An antibody Fv against 1-deoxy-D-xylulose-5-phosphate synthase

The surface this antibody covers is a stretch of loop and several neighbouring strands, with a mix of arginines, polar groups and hydrophobic side chains. It belongs to 1-deoxy-D-xylulose-5-phosphate synthase from Cytophagales, of which our sequence may be one domain. Every structure and binding effect here is computed rather than measured.

Here is the target: MKSRIMYLENKETGEARIGRVTFSRTFQTIYYRDKTFHRAGSEKIQGNFFDAETREEYWISGCKKKGSDYHWSNKVPVAIDDDVKVEYWTSIRGAEEKIT

Here is the starting antibody: VH: QVQLVQSGAEVKKPGASVKVSCKASGYTFNNYLINWVRQATGQGLEWMGWIEPFFDETGYAQKFQGRVTMTRNTSISTAYMELSSLRSEDTAVYYCARNSDSDDTIIFDYWGQGTTVTVSS VL: QSVLTQPPSVSAAPGQKVTISCSGSSSNIGKDGVSWYQQLPGTAPKLLIYDNNKRPSGIPDRFSGSKSGTSATLGITGLQTGDEADYYCGTTDPSLGYAVVFGGGTKLTVL

Backbone model:
């Protein structure tokens, strides 16, 4: 099973998190906590995935490796799930001093 | 109207590398895996691996691990397969194939025309 | 030494029926869907059957597929000379890290 630390932004609310996801075999579905996301088609929408239950649009991508702690649509730092904080700061951002 | 167009035939010497391209059109390139499959003359199909172009994830058949690299350029909807340390037994036709949008079933719904790679001393 | 076993060849006259078998295991055909590919001489393979028994658009209904236990079968009725090709079954094998596995291929001759 493949898991990866990803950036997840709800395009309806602007809430963004860094969390651990898993994928279906063909990457058409993303699993994050108790949520399921299906890949959006070629439609002109703001996100690339949508929540299977709520139908809310999401942008799900790899994490920034450099630069600020903000992602492009938010003015506040992105929330980082507790279970990925150490790996995120050490392996992705290279900034161990930010682990709290 | 889904189409995969591959680069032309290659002739290589043992020990060289080859890089085959596969240009996609007629669909959203980033949304589907591209698989690579080869076929030596008079032989069956042999799966080499896949690339997922948006997340840049790959999975390689164990036989090719360490010799194959699959990459892409999403701005031109093109996938690449590079095979290094070529031997005569790598002489084959190399195909790219799109995976369907099934969650868990690997289904090669569209294939490129094939690229003949000949490795001769 | 393909993971999936197919007969090397089959033959029949025009208008007749043939079946092509594909034997696997509980770790592959027993778990995952089977696809069939037709490869006409000198061409790339083409998807013929997916998910055991479904036909993509443009594939005539004289091509059929089925699966029972760890075996799959491709059926072709009303044979035509244009059906002369190599036929491959394929699936994934979770026990091999979800590697894609193919049968060795079956050459169909229409006499």
């Amino acid at each position: 099973m493949k898991s990866r630390i990803m950036y997840l932004e709800n395009k309806e609310t602007g809430e963004a998190r860094i969390g651990r996801v898993t994928f279906s075999r063909t990457f058409q579905t993303i699993y994050y906590r108790d949520k399921t996301f299906h890949r959006a088609g070629s439609e002109k929408i703001q996100g690339n995935f949508f929540d299977a239950e709520t139908r809310e649009e999401y942008w799900i991508s790899g994490c920034k490796k450099k630069g600020s702690d903000y992602h492009w649509s938010n003015k506040v730092p992105v929330a980082i799930d507790d279970d990925v904080k150490v790996e995120y700061w050490t392996s992705i951002r290279g900034a161990e001093e930010k682990i709290t | 109207q889904v189409q995969l167009v591959q680069s032309g035939a290659e002739v290589k010497k043992p020990g060289a590398s080859v890089k085959v391209s596969c240009k996609a059109s007629g669909y959203t390139f980033n949304n589907y895996l591209i698989n690579w499959v080869r076929q030596a003359t008079g032989q069956g199909l042999e799966w080499m691996g896949w690339i997922e172009p948006f997340f840049d994830e790959t999975g390689y058949a164990q036989k090719f691990q360490g010799r194959v690299t699959m990459t892409r350029n999403t701005s031109i909807s093109t996938a690449y397969m590079e095979l290094s340390s070529l031997r005569s037994e790598d002489t084959a036709v190399y195909y790219c194939a799109r995976n369907s949008d099934s969650d868990d079933t690997i289904i090669f719904d569209y294939w490129g025309q094939g690229t003949t790679v000949t490795v001769s001393s | 030494q393909s993971v999936l076993t197919q007969p090397p060849s089959v033959s029949a006259a025009p208008g007749q029926k043939v079946t092509i078998s594909c034997s696997g295991s509980s770790s592959n055909i027993g778990k995952d869907g089977v696809s069939w590919y037709q490869q006409l001489p000198g061409t790339a393979p083409k998807l013929l059957i997916y998910d055991n028994n479904k036909r993509p658009s443009g594939i005539p209904d004289r091509f059929s597929g089925s699966k029972s236990g760890t075996s799959a079968t491709l059926g072709i009725t009303g044979l035509q000379t244009g059906d002369e090709a190599d036929y491959y079954c394929g699936t994934t094998d979770p026990s091999l890290g979800y590697a894609v596995v193919f049968g060795g291929g079956t050459k169909l001759t229409v006499l």

Numbering is sequential along each chain. Antibody residues are marked heavy or light, and all others belong to the target.

We begin with heavy L33Y/E57D. Heavy L33 rests on target T26, while heavy E57 forms a salt bridge with R4 and touches F27. Is this variant predicted to improve on the start? No, it is a long way backward. No reliable pose emerges, so contacts cannot explain it, though tyrosine may crowd the loop and aspartate may fall short of R4.

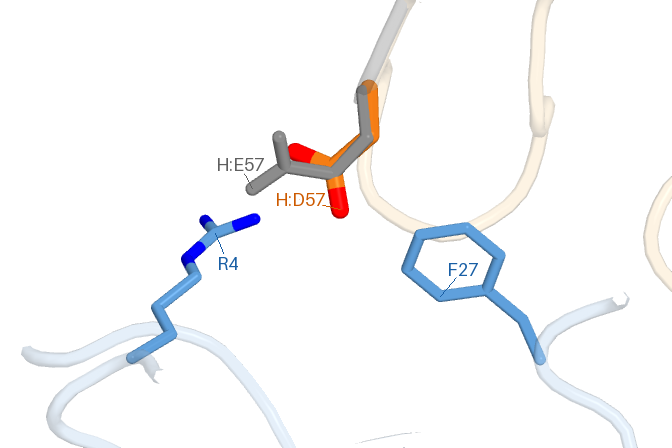
Heavy E57D is overlaid on the earlier pose near R4 and F27, with the old side chain gray, the new one orange and target residues blue. Throughout, dashed lines are the polar contacts of just the one model drawn; some don't hold up in repeat predictions, and the text doesn't count them.

Heavy E52 touches F27 and pairs with R39, and heavy D101 lies against Q28. Suppose I claim that heavy E52W/D101N impairs recognition. True? True, and severely so in the prediction. The antibody cannot be placed with confidence, perhaps because tryptophan is too bulky beside F27.

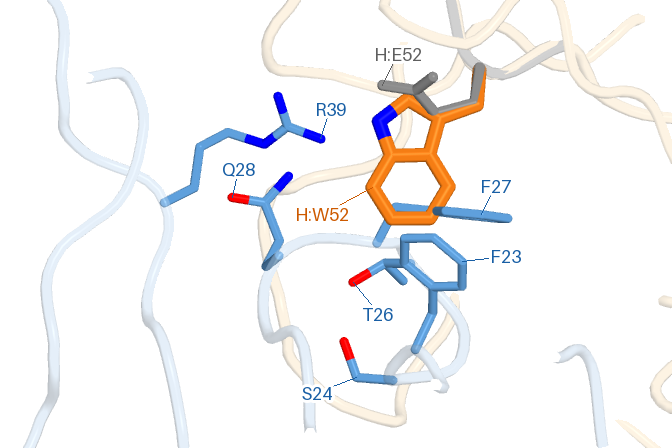
Heavy E52W is overlaid on the earlier pose near F27, Q28 and R39.

Heavy N31 touches R39 and makes backbone-mediated hydrogen bonds with Q28 and A40, while light Y98 leans on R25. Would heavy N31E with light Y98V be expected to raise or lower binding? Lower it, most likely. Most contacts survive and heavy E57 gains a salt bridge to K2, but the A40 bond disappears. That loss or the smaller valine could be responsible.

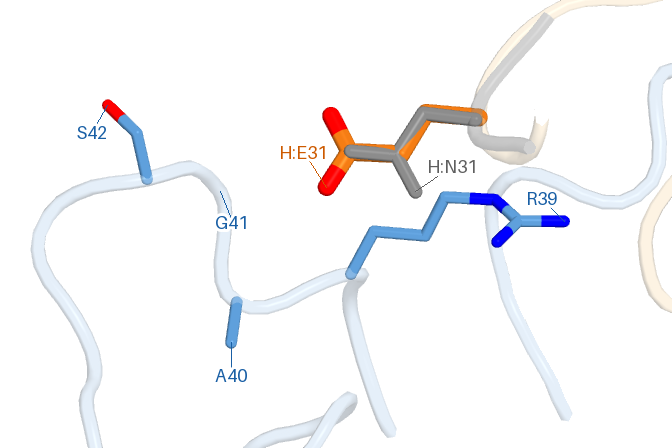
Heavy N31E is shown beside R39, A40, G41 and S42.

Heavy N31Y/L33Y replaces that same asparagine by R39 and the leucine on T26. Does it reduce predicted affinity? Yes, sharply, and no dependable pose results. Both steps containing heavy L33Y fare badly, which suggests limited room, although the change is never tested alone.

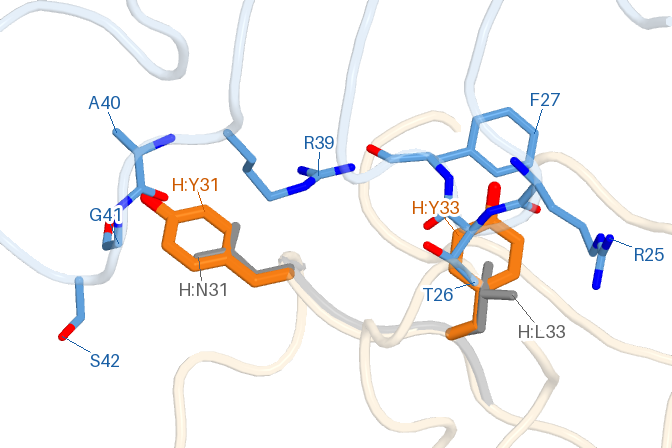
Heavy N31Y/L33Y is overlaid on the earlier pose near T26, F27 and R39.

Heavy E57R/S102G changes the partner of R4 and a serine with a backbone hydrogen bond to T26. Would you expect an improvement? No, the prediction is far worse, with no trustworthy pose. Plausibly the new arginine repels R4, while glycine loosens the third heavy loop.

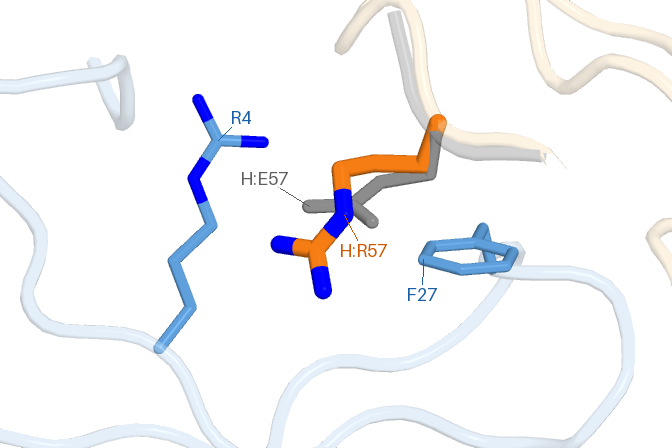
Heavy E57R is overlaid on the earlier pose beside R4 and F27.

Heavy T28 and heavy N99 only graze S42 and T26, respectively. Light D32 pairs with R25, which light Y98 also touches. Is it true that heavy T28I/N99F with light D32K/Y98N impairs recognition? It is, and the predicted loss is large. The placement is too uncertain to assign blame, but a lysine facing R25 is a reasonable suspect.

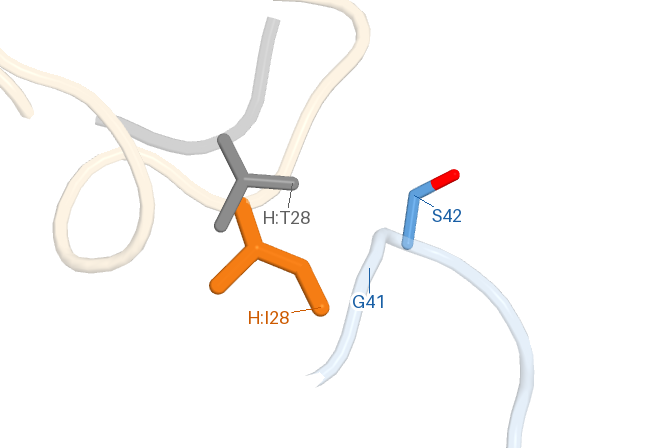
Heavy T28I is shown near G41 and S42.

Heavy N31D/E52Y/F55M/D104Q changes two neighbours of R39, the phenylalanine lying on M6, F23 and F49, and an aspartate holding R25. Should predicted binding rise or fall? It falls. Heavy D31 pairs with R39 and heavy Y52 hydrogen bonds to it, but heavy M55 reaches only M6, and heavy Q104 keeps only a backbone bond to R25. The new polar contacts apparently cannot repay the lost packing.

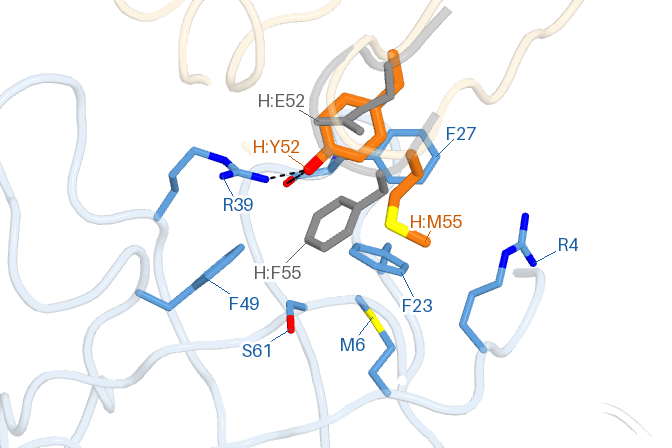
Heavy E52Y/F55M is shown among M6, F23, F27, R39 and F49.

Heavy T28Y/L33Q revisits the threonine grazing S42 and the leucine on T26. Does affinity suffer? Yes, computed affinity drops steeply, with no settled pose. Glutamine is much slimmer than tyrosine, so this site may need leucine's shape and hydrophobicity, though the accompanying changes leave doubt.

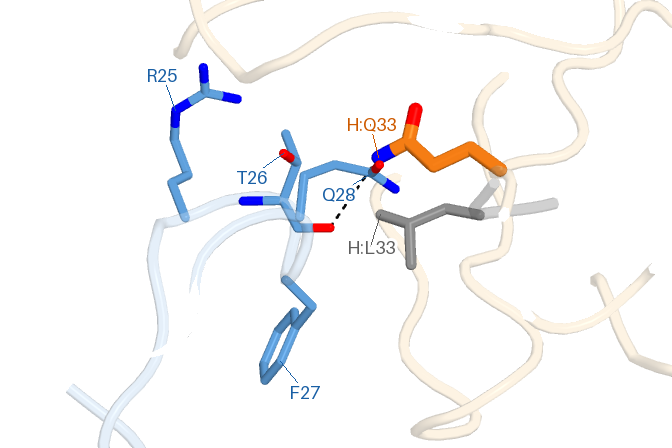
Heavy L33Q is shown beside R25, T26, F27 and Q28.

Heavy Y32 only brushes Q28, and heavy E57 still pairs with R4 beside F27. Is heavy Y32R/E57F predicted to beat the running best? Yes, it is an improvement, and both changes carry forward. Heavy F57 lies against R4, F23 and F27, and heavy L33 now reaches F27. Since heavy R32 hardly engages the target, the likelier explanation is that aromatic packing outweighs the lost salt bridge.

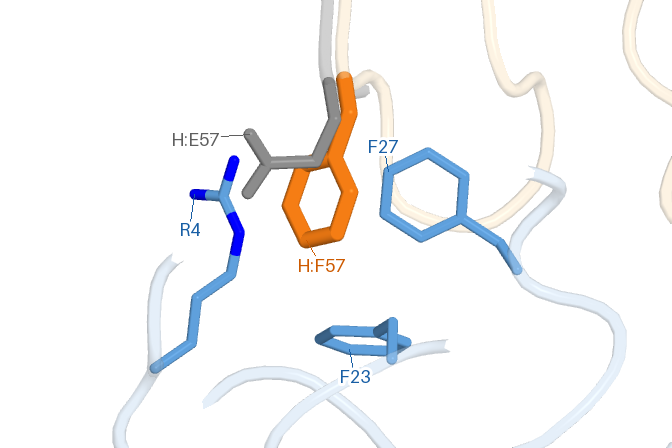
Heavy E57F is shown with R4, F23 and F27.

Heavy N31I/F57L/D104K with light D32K replaces that new ring, the asparagine by R39 and two aspartates holding R25. I suggest that recognition will weaken. True? True, according to the prediction. Heavy I31 touches R39 and G41, but heavy L57 misses F23 and neither lysine keeps a steady contact. Positive charges probably make poor neighbours for R25.

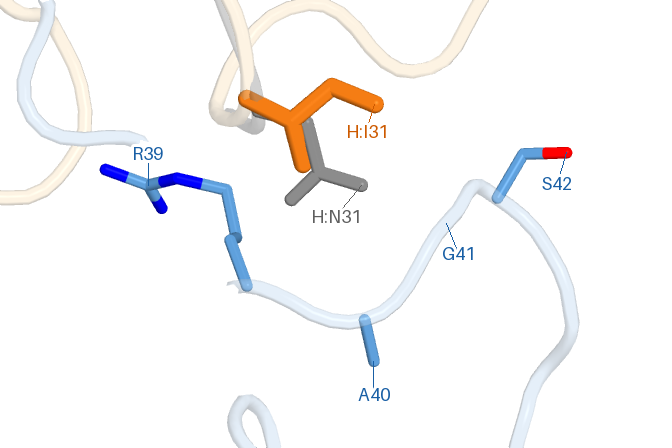
Heavy N31I is shown beside R39, A40, G41 and S42.

Heavy F54 rests on W59, heavy T105 skims T26, heavy F108 has no lasting target contact, and light D32 pairs with R25. Would heavy F54D/T105Y/F108P with light D32G raise or lower predicted binding? Lower it, by a wide margin. Without a credible pose we can only guess that proline distorts the loop or that R25 misses its partner.

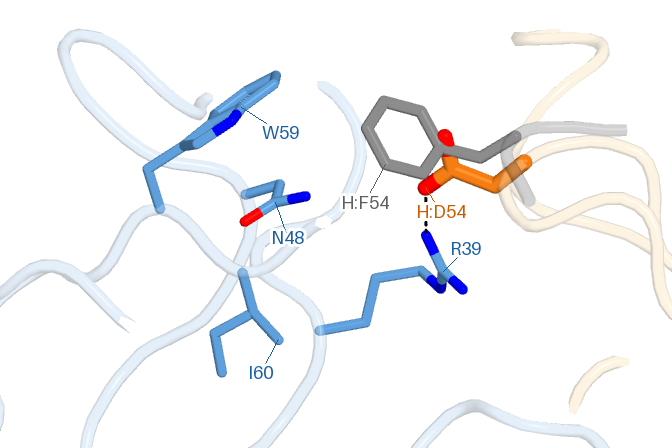
Heavy F54D is shown near R39, N48, W59 and I60.

Heavy F54E/T105Q again changes the ring on W59 and the threonine skimming T26. Does it reduce affinity? No, modelled affinity increases, and this becomes the running best. Heavy E54 hydrogen bonds to N48, heavy F55 gains I30, and heavy Q105 stays peripheral. Glutamate's reach toward N48 may be what helps. The aspartate just tried here came with other changes, so we cannot compare the two acids directly.

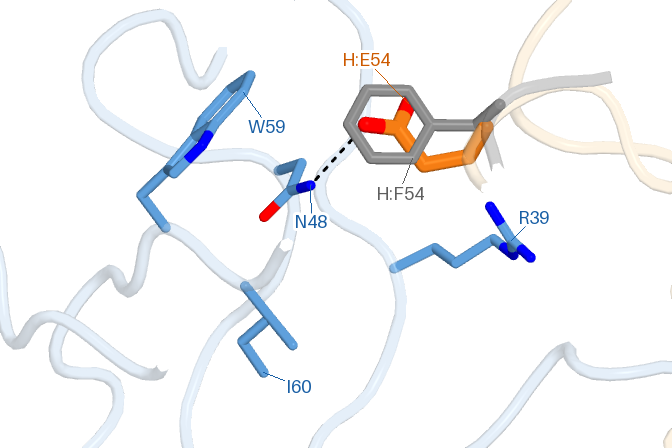
Heavy F54E is shown near R39, N48, W59 and I60.

Heavy S100 makes no steady contact, heavy D103 hydrogen bonds with S24, R25, T26 and T29, and light D32 and light Y98 both meet R25. Is heavy S100L/D103E with light D32E/Y98D predicted to be an improvement? No, it is roughly equal, and the running best stays. Heavy E103 keeps similar bonds, heavy L100 stays clear, and both light-chain acids pair with R25. Perhaps an arginine that already has a partner gains little from another.

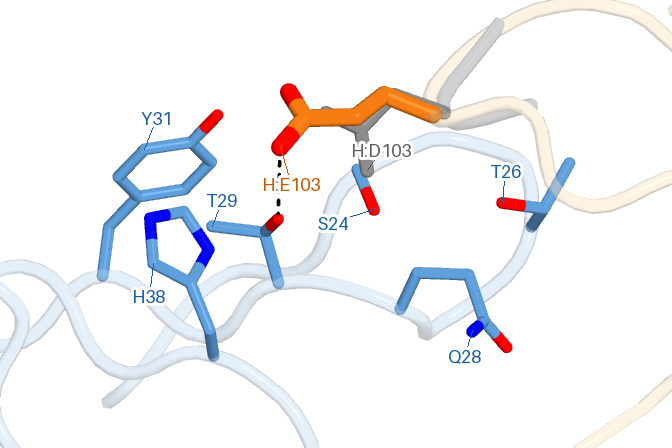
Heavy D103E is shown with S24, T26, Q28 and T29.

Heavy E52M/N99I/S102D/D103P changes the glutamate between F27 and R39, an asparagine grazing T26, and two residues hydrogen bonded to the target loop. Is it true that this impairs recognition? Not true: predicted recognition improves, and all four changes carry forward. Heavy M52 keeps F27, heavy I99 settles on T26, and heavy E54 takes over the R39 salt bridge. Heavy P103 retains a backbone bond to T26, while heavy D102 makes only glancing contact. Added hydrophobic packing and a stiffer loop may outweigh the lost hydrogen bonds.

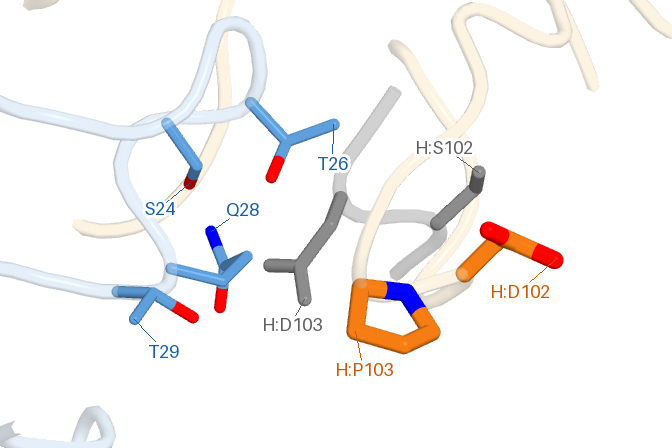
Heavy S102D/D103P is shown with S24, T26, Q28 and T29.

Heavy M52E/E54F with light D32E/Y98D changes the methionine on F27, the glutamate linking R39 and N48, and two partners of R25. Would you expect binding to rise or fall? Fall, most likely. Heavy E52 regains R39, heavy F54 lies on N48 and W59, and both light-chain acids pair with R25, but heavy N31 loses its bonds to Q28 and R39. The light changes appeared in a neutral step earlier, which points tentatively to the heavy reversions.

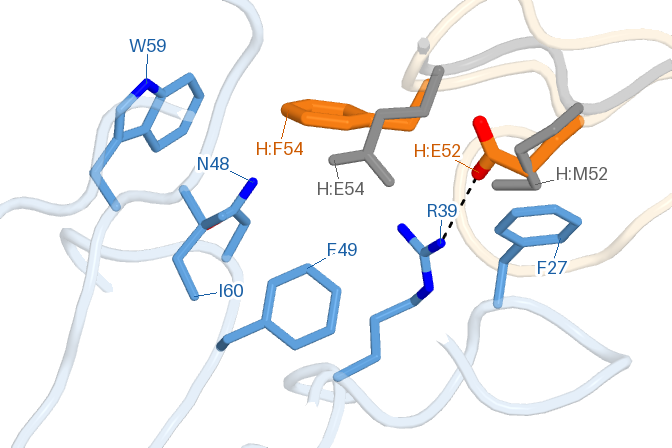
Heavy M52E/E54F is shown among F27, R39, N48 and W59.

Heavy D104 has a backbone bond to R25, and heavy I106 rests against R25 and T26. Does heavy D104Q/I106R reduce predicted affinity? Yes, it seems to. Heavy Q104 engages S24 and R25, but heavy R106 scarcely meets the target, and light T92 loses its bond to R25. Lost packing and a more positive environment around R25 are both plausible causes.

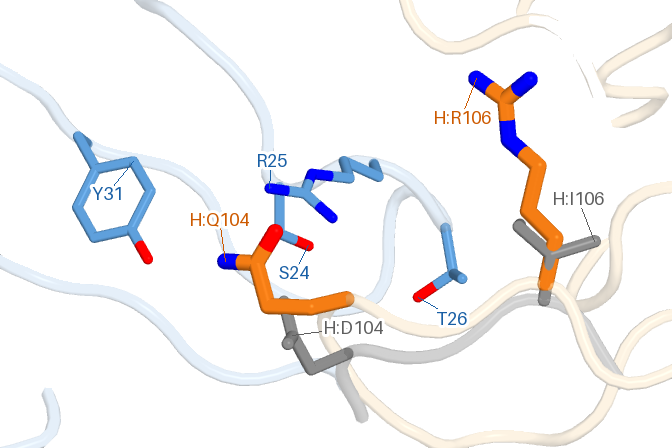
Heavy D104Q/I106R is shown beside S24, R25 and T26.

Heavy F55 covers M6 and F23, and heavy F57 covers those along with R4 and F27. Suppose I say that heavy F55R/F57L impairs recognition. True? True, with a large predicted loss and no convincing pose. Placing a charge on this hydrophobic patch while shrinking its neighbour probably undermines the packing.

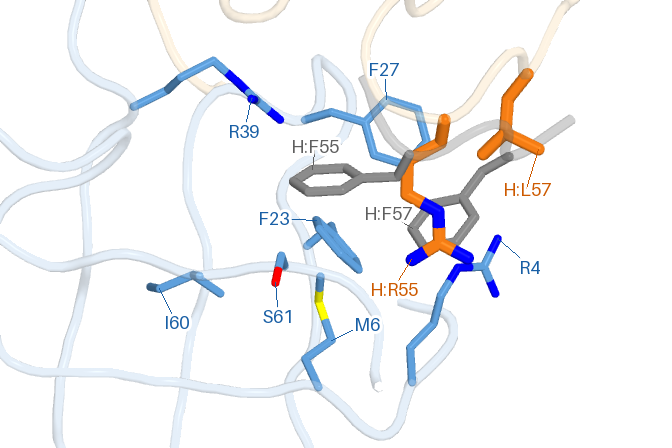
Heavy F55R/F57L is shown among R4, M6, F23 and F27.

Heavy E54 holds R39 and N48, and heavy D104 has its backbone bond to R25. Would heavy E54K/D104E be expected to raise or lower binding? Lower it greatly. The pose shifts, and heavy K54 merely brushes I60, while heavy E104 keeps the backbone bond. Charge reversal beside R39 is the likelier cause.

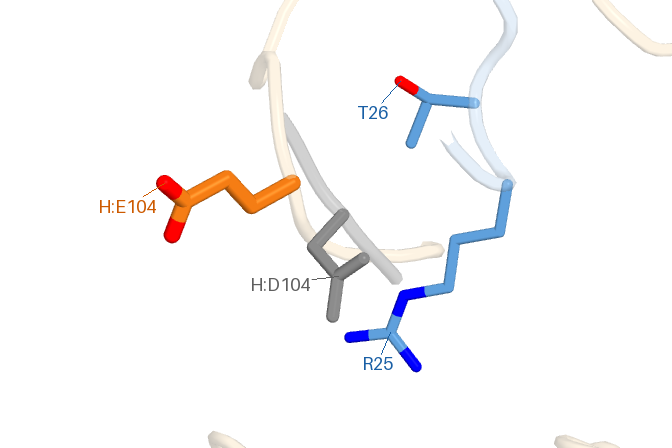
Heavy D104E is shown beside R25 and T26.

The best design overall carries heavy Y32R/E52M/F54E/E57F/N99I/S102D/D103P/T105Q with the original light chain. It is predicted to be far better than the start, and its interface is modelled with confidence.

Here is its sequence: VH: QVQLVQSGAEVKKPGASVKVSCKASGYTFNNRLINWVRQATGQGLEWMGWIMPEFDFTGYAQKFQGRVTMTRNTSISTAYMELSSLRSEDTAVYYCARISDDPDQIIFDYWGQGTTVTVSS VL: QSVLTQPPSVSAAPGQKVTISCSGSSSNIGKDGVSWYQQLPGTAPKLLIYDNNKRPSGIPDRFSGSKSGTSATLGITGLQTGDEADYYCGTTDPSLGYAVVFGGGTKLTVL

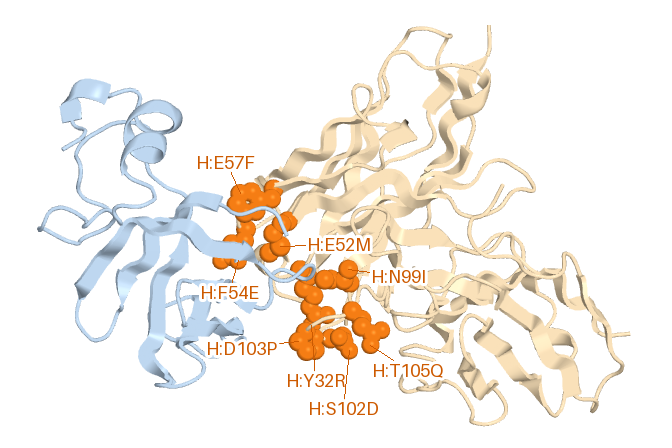
The whole final complex shows the target in pale blue and the antibody in pale orange, with changed side chains as orange spheres.

So what does this target want? The predictions favor hydrophobic cover: phenylalanines at heavy 55 and 57 over M6 and F23, and heavy L33, heavy W50 and heavy M52 around F27. Beside that patch, they favor glutamate at heavy 54 for R39 and N48, and asparagine at heavy 31 for Q28 and R39. Along the target loop, they favor isoleucines at heavy 99 and 106, backbone bonds from heavy P103 and heavy D104, and an acid at light 32 that holds R25 together with light T92 and light Y98.

They disfavor positive charges facing R25 or R39, large rings at heavy 33 or 52, and giving up either phenylalanine. Because every step combines changes, each of these preferences remains an inference.